Nanobody mutations against a Brochothrix DUF779 protein

Target, a DUF779 domain-containing protein from Brochothrix: MKVTDEAQAFLAPILAAYEALDTICVFDSSCDCGSEHGDATHHHLSLSLEAPLPDDIVMPINGHLNVAWNKELNEKVANIIIDYNDAGLFVRQ

Starting nanobody (numbered sequentially, not by an antibody scheme): DVQLQASGGGSVQAGGSLRLSCVASQNIPDYFLLGWYRQVPGSQRERVALIQLGSPIYAGSVEGRFTISRDNAKNSIYLQMNNLKPEDSAVYYCRASDNGDYWGQGTQVTVSS

Predicted structure:
């Protein structure tokens, strides 16, 4: 798992404004879109800036930023990249 | 110190609707994160719907059925829950976070088949 320099630069002023905020949480936002019978399940990971939930895995990125996730996502998050572009903060693989 | 009061839970049949409300003791525009979480006894608390950075974010299991909103004039956060399923039965907690982290007391939602 990596957090790009672009994502860290975007986060820095937010983390400075909110002293208790130091964590990106990754969670499953997959949905069964568009069909009752199809394989229309969309596997998505979403990001939120919040303290970890109880029993979350927490991985330090640097002295100012952690990433957290539920252990059930360990395999899904192993090789993700948290990045930033004109559309905002996002997960890519 | 911020206080949150959650209400609107109850019992409904599958396919029904409920609207949860959460009233904050201070202006909600000052909060970085506003959200609803739920918990079934014996399980971890899970995210349901959040407002952060100007956009709502939903758990996949509720997307298209639930809508989070806020009314700044009433210092309130809402969760409109439509097409309820037995799997939605839980205690629902509202949350507000800025430099502190504040949780409501919870409201029970029970959906019978």

Nothing here is measured; all structures and binding effects are computed predictions.

Round 1. I57Q/D98E changes binder Ile57 in CDR2, which rests on target Phe27, and Asp98 in CDR3, which lies against target Tyr18. The mutant is predicted to bind far less avidly than the parent, here the starting nanobody. No reliable pose emerges. A polar glutamine may suit the Phe27 ring poorly, though either mutation could be responsible.

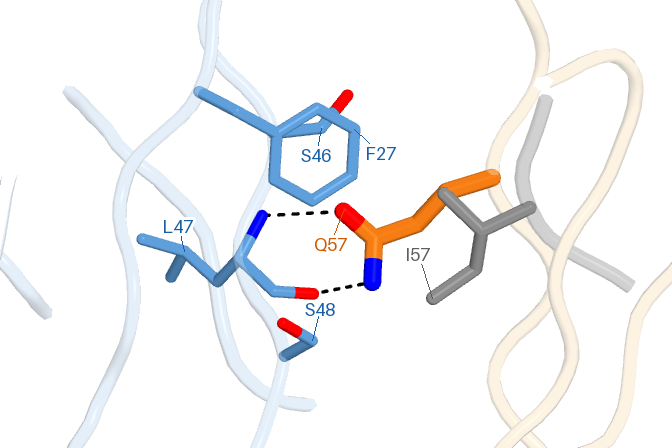
I57Q near target Phe27 and Leu47, with the old side chain gray, the new one orange and target residues blue. Only one of the repeated predictions is pictured each time, with dashes for its possible hydrogen bonds; a bond that most other predictions lack is treated as absent in the text.

Round 2. Q52M/L53I alters CDR2, where Gln52 packs against target Leu49 and hydrogen-bonds to its backbone, and binder Leu53 grazes target Ile14 and Leu49. If tested, it is expected to come out behind the parent. Met52 meets target Ser48 and Leu49, and Ile53 reaches target Ile14. Methionine cannot replace the amide's hydrogen bond, a loss that may outweigh the added packing.

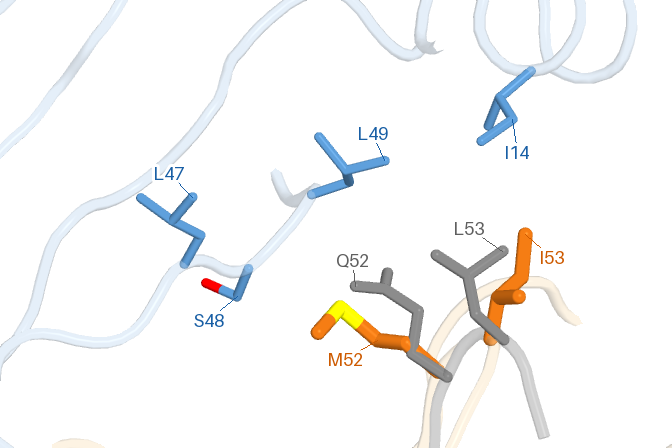
Q52M/L53I near target Ile14, Ser48 and Leu49.

Round 3. F32M/L50I replaces CDR1 Phe32, nestled among target Ile14, Tyr18, Leu21 and Leu49, and CDR2 Leu50, which brushes target Ser48 and Glu50. Judged against the parent, it confers diminished predicted binding. The pose shifts, and Ile50 finds target Phe27, but Met32 holds no lasting contact. Vacating that hydrophobic patch is the likely cost.

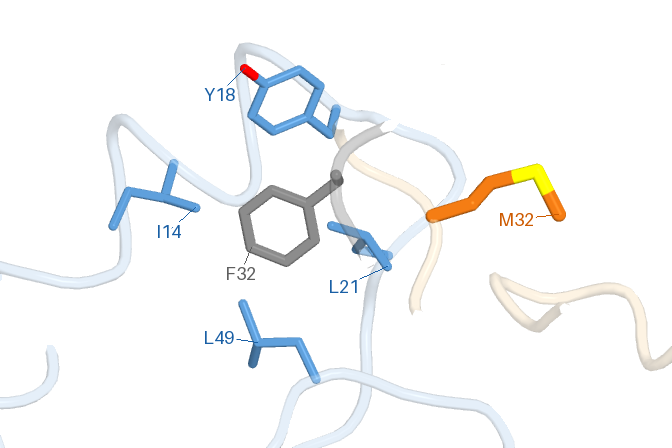
F32M near target Ile14, Tyr18, Leu21 and Leu49.

Round 4. L50Y/Y58Q/D98F/N99I changes two lightly engaged CDR2 residues, along with binder Asp98 and Asn99. Both of the latter touch target Tyr18, and Asn99 hydrogen-bonds to the target's Glu19 backbone. Predicted affinity is flagged sharply down. Without a dependable pose the cause is unclear, although isoleucine's side chain cannot supply that bond.

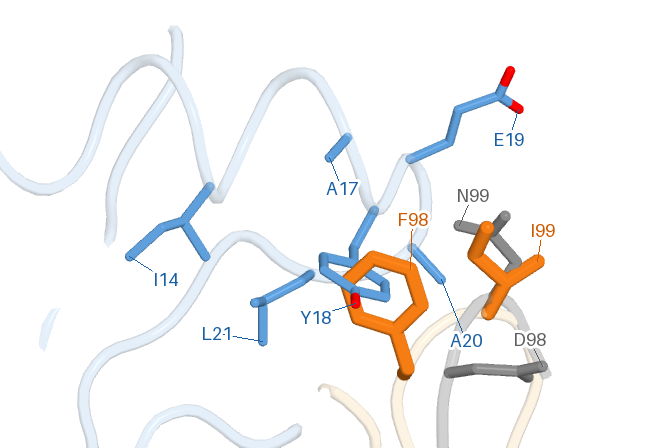
D98F/N99I laid onto the parent's pose, near target Tyr18 and Glu19.

Round 5. F32H/L33V/I57G/N99F replaces binder Phe32 in the hydrophobic patch, Leu33 against target Glu50, Ile57 against target Phe27 and Asn99 against target Tyr18. The mutant is expected to bind much less avidly than the parent. It cannot be placed with confidence. Polar histidine and glycine, which lacks a side chain, plausibly undermine two nonpolar contacts at once.

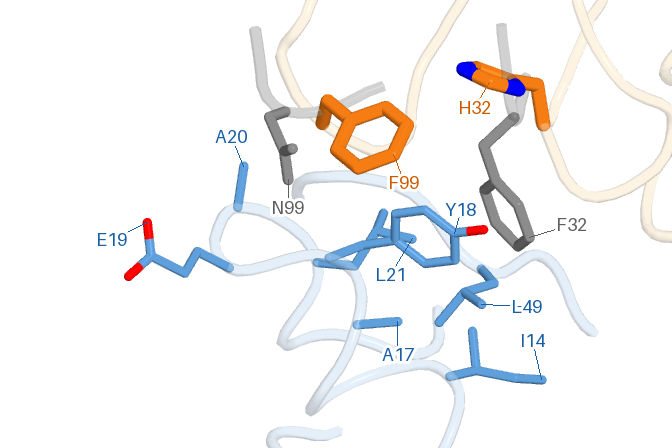
F32H/N99F near target Ile14, Tyr18 and Leu21.

Round 6. P56A/I57E changes CDR2 Pro56, which has no persistent contact, and its neighbor Ile57, on target Phe27. In a test, it is predicted to finish far behind the parent. No convincing pose results, perhaps because burying a carboxylate against an aromatic face is costly.

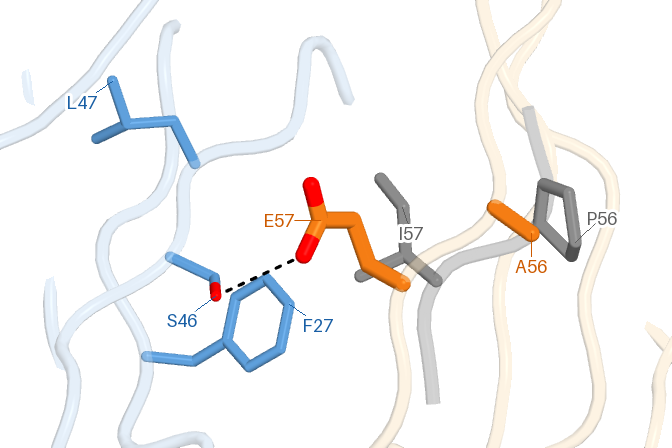
P56A/I57E near target Phe27, Ser46 and Leu47.

Round 7. L33F/R95Q alters two partners of target Glu50: binder Leu33 packs against it, and CDR3 Arg95 forms a salt bridge. Relative to the parent, the pair confers greatly diminished modelled binding. The pose is uncertain, but neutral glutamine cannot pair with the charge, and the larger phenylalanine may crowd the site.

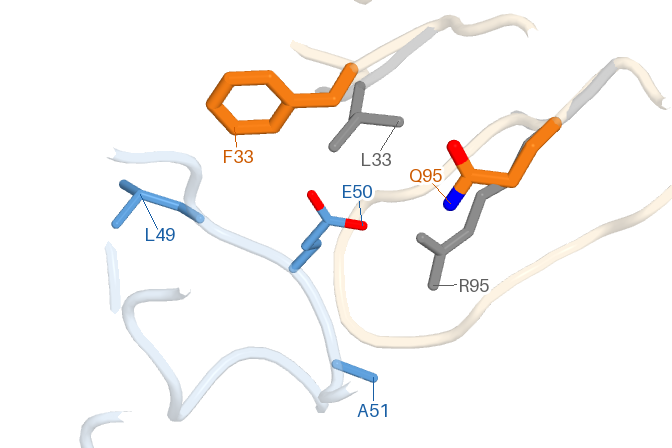
L33F/R95Q laid onto the parent's pose, near target Leu49, Glu50 and Ala51.

Round 8. P29S/D98G replaces CDR1 Pro29, which makes no stable contact, and binder Asp98, beside target Tyr18. The predicted affinity flag is up, and this mutant becomes the parent. Binder Ser29 stays unengaged, while Gly98 makes a backbone-to-backbone hydrogen bond with target Ala20. Binder Leu50 and Leu53 also settle against target Phe27 and Phe10, respectively. Glycine's small size and flexibility probably let the backbones approach.

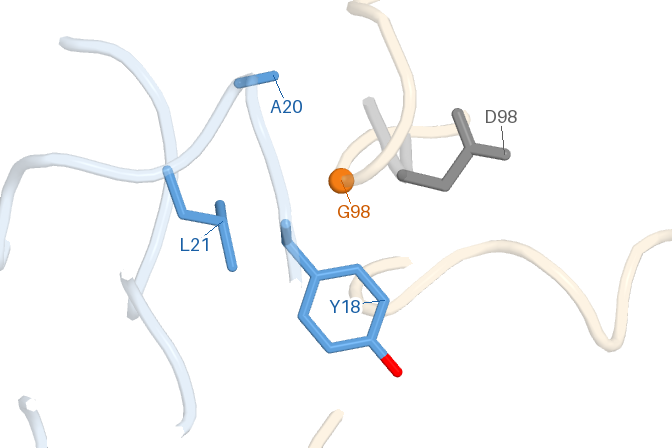
D98G near target Tyr18, Ala20 and Leu21.

Round 9. I57V/G98K shortens binder Ile57, on target Phe27, and replaces Gly98, bonded to target Ala20. The mutant is predicted to bind less avidly than the new parent. Val57 keeps its partner, whereas Lys98 leans on target Tyr18 and loses the backbone bond, the likelier source of the decline.

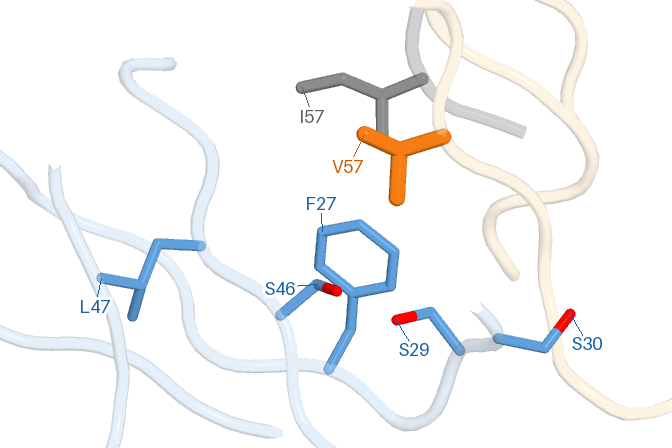
I57V near target Phe27, Ser29 and Leu47.

Round 10. F32I/L53F/P56L/I57M changes binder Phe32 in the hydrophobic patch, Leu53 on target Phe10, the unengaged Pro56, and Ile57 on target Phe27. If tested, it is expected to come out ahead of the parent, and it is carried forward. Ile32 retains target Tyr18 and Leu21, Phe53 takes up target Ile14, Met57 keeps target Phe27, and Leu56 remains free. Ile32 and Phe53 may cover the patch better together, but no mutation can be credited alone.

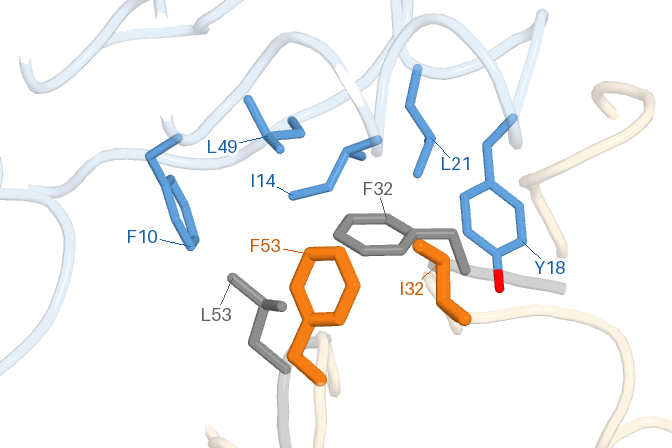
F32I/L53F near target Phe10, Ile14, Tyr18 and Leu21.

Round 11. I32F/F53L reverts binder Ile32, on target Tyr18 and Leu21, and Phe53, on target Ile14. Judged against the parent, it confers weaker predicted binding. Phe32 regains its broad contacts, but binder Leu53 only skims the target, and Gly98 loses its bond to target Ala20. This suggests that one or both reverted positions contribute to the previous gain.

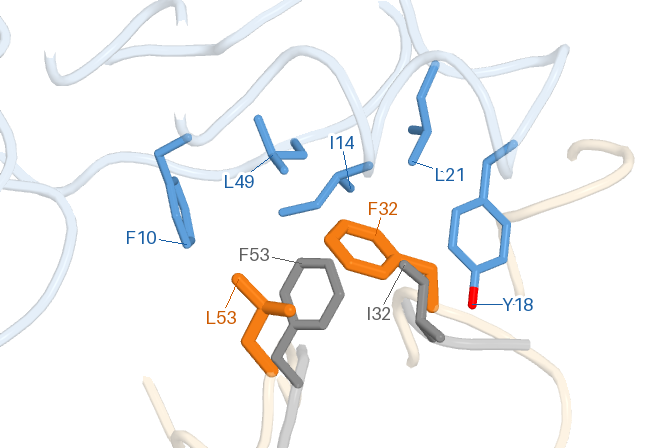
I32F/F53L near target Ile14, Tyr18 and Leu49.

Round 12. Y58T/R95N/G98V/N99W changes binder Tyr58, grazing target Ser29; Arg95, paired with target Glu50; Gly98, now backbone-bonded to target Glu19 and Ala20; and Asn99, on target Tyr18. Computed affinity is flagged down. Thr58 gains hydrogen bonds with target Ser30, but the mutated CDR3 residues largely disengage. The new bonds apparently do not repay those losses.

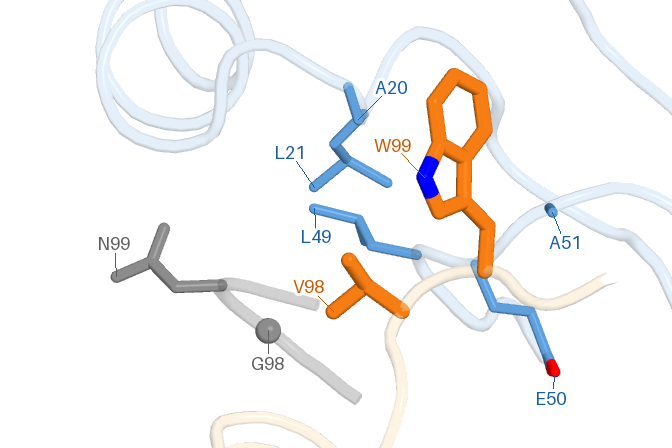
G98V/N99W near target Ala20, Leu49 and Ala51, with the parent laid onto the new pose.

Round 13. I32E/L50Y/Q52Y/N99K replaces binder Ile32 and Asn99, both against target Tyr18, Leu50 on target Phe27, and Gln52 on target Leu49. The mutant is predicted to bind far less avidly than the parent. Glu32 hydrogen-bonds to target Tyr18 but leaves target Leu21, and Tyr52 preserves the backbone bond. Tyr50 and Lys99 make only glancing contact, while binder Phe53 and Met57 leave their former partners. Disrupted hydrophobic packing is a plausible cause.

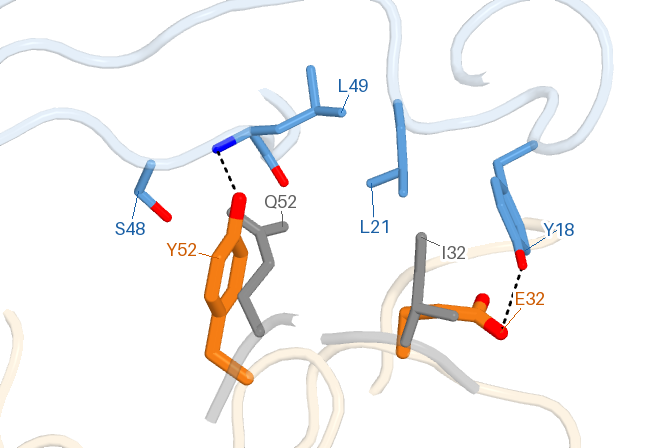
I32E/Q52Y near target Tyr18, Leu21 and Leu49.

Round 14. L33I/G98H changes binder Leu33, against target Glu50, and Gly98, bonded to target Glu19 and Ala20. If tested, it is expected to trail the parent by a wide margin. Ile33 keeps its contact, but His98 loses the backbone bonds, and binder Asn99 and Leu50 slip off target Tyr18 and Phe27. The histidine ring probably obstructs CDR3's close approach.

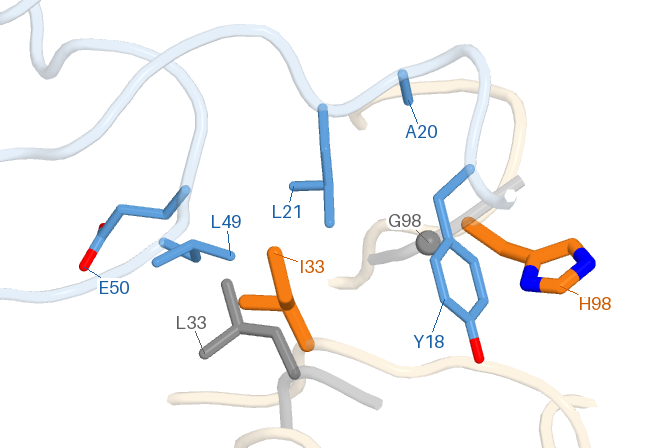
L33I/G98H near target Tyr18, Ala20 and Glu50.

Round 15. F53V/S97A shrinks binder Phe53, on target Ile14, and CDR3 Ser97, which brushes target Ala20 and Leu21. Compared with the parent, it confers reduced predicted binding. Neither new residue maintains a contact, and valine seems too short to reach Ile14.

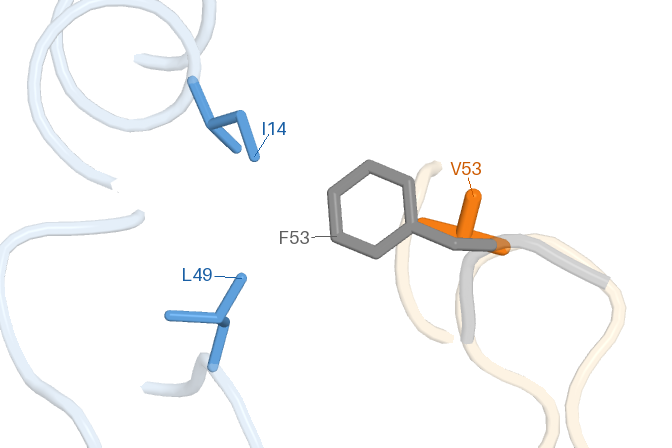
F53V near target Ile14 and Leu49.

Round 16. I32V/R95Y trims binder Ile32, on target Tyr18 and Leu21, and replaces Arg95, salt-bridged to target Glu50. The modelled affinity flag is down. Val32 keeps its partners and adds target Leu49. Tyr95 touches Glu50 without balancing its charge, and binder Gly98 loses its bond to target Ala20. These polar losses likely dominate.

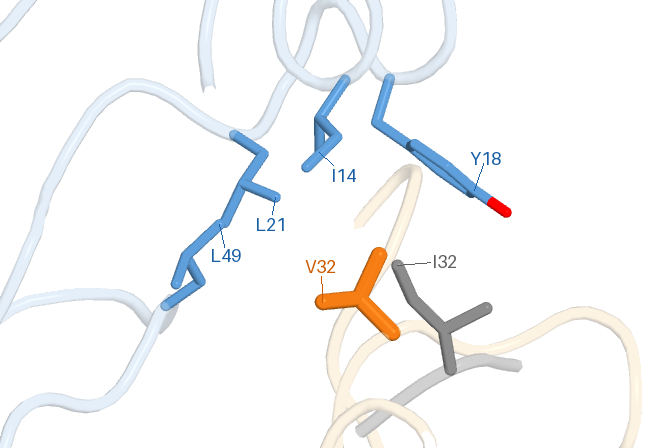
I32V near target Tyr18, Leu21 and Leu49.

The best design comes from round 10 and carries P29S/F32I/L53F/P56L/I57M/D98G. It is predicted to bind far better than the starting nanobody, with moderate confidence in the modelled interface.

Final sequence: DVQLQASGGGSVQAGGSLRLSCVASQNISDYILLGWYRQVPGSQRERVALIQFGSLMYAGSVEGRFTISRDNAKNSIYLQMNNLKPEDSAVYYCRASGNGDYWGQGTQVTVSS

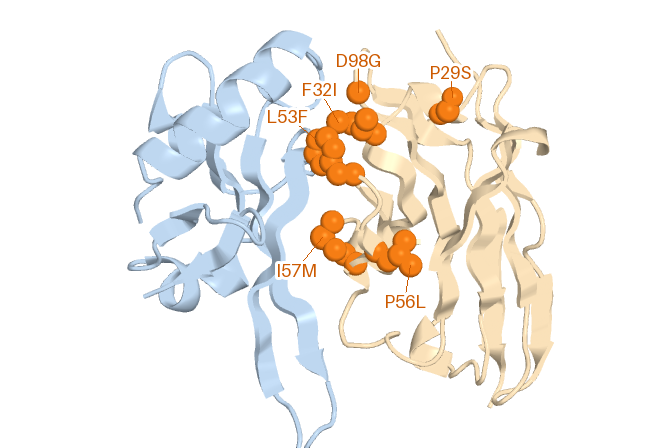
The final complex, with the target pale blue, the binder pale orange and side chains that differ from the start as orange spheres.

Because every round combines mutations, preferences at single positions are inferences. The predictions favor positive charge around target Glu50, supplied by binder Arg95 and framework Arg47, supported by a hydrogen bond from Tyr37 and packing from Leu33. Binder Tyr37, Arg47 and Trp103 also cover target Leu53.

For the target's nonpolar surfaces, they favor hydrophobic partners: binder Ile32 on target Tyr18 and Leu21, a large Phe53 on target Ile14, and Leu50 and Met57 on target Phe27. Exposed target backbone is met by binder Gln52 at Leu49 and by Gly98 at Glu19 and Ala20, with binder Asn99 resting on target Tyr18. The predictions disfavor removing the charge at binder position 95, adding a side chain at 98, shrinking 53, or placing polar or acidic residues at 32 or 57.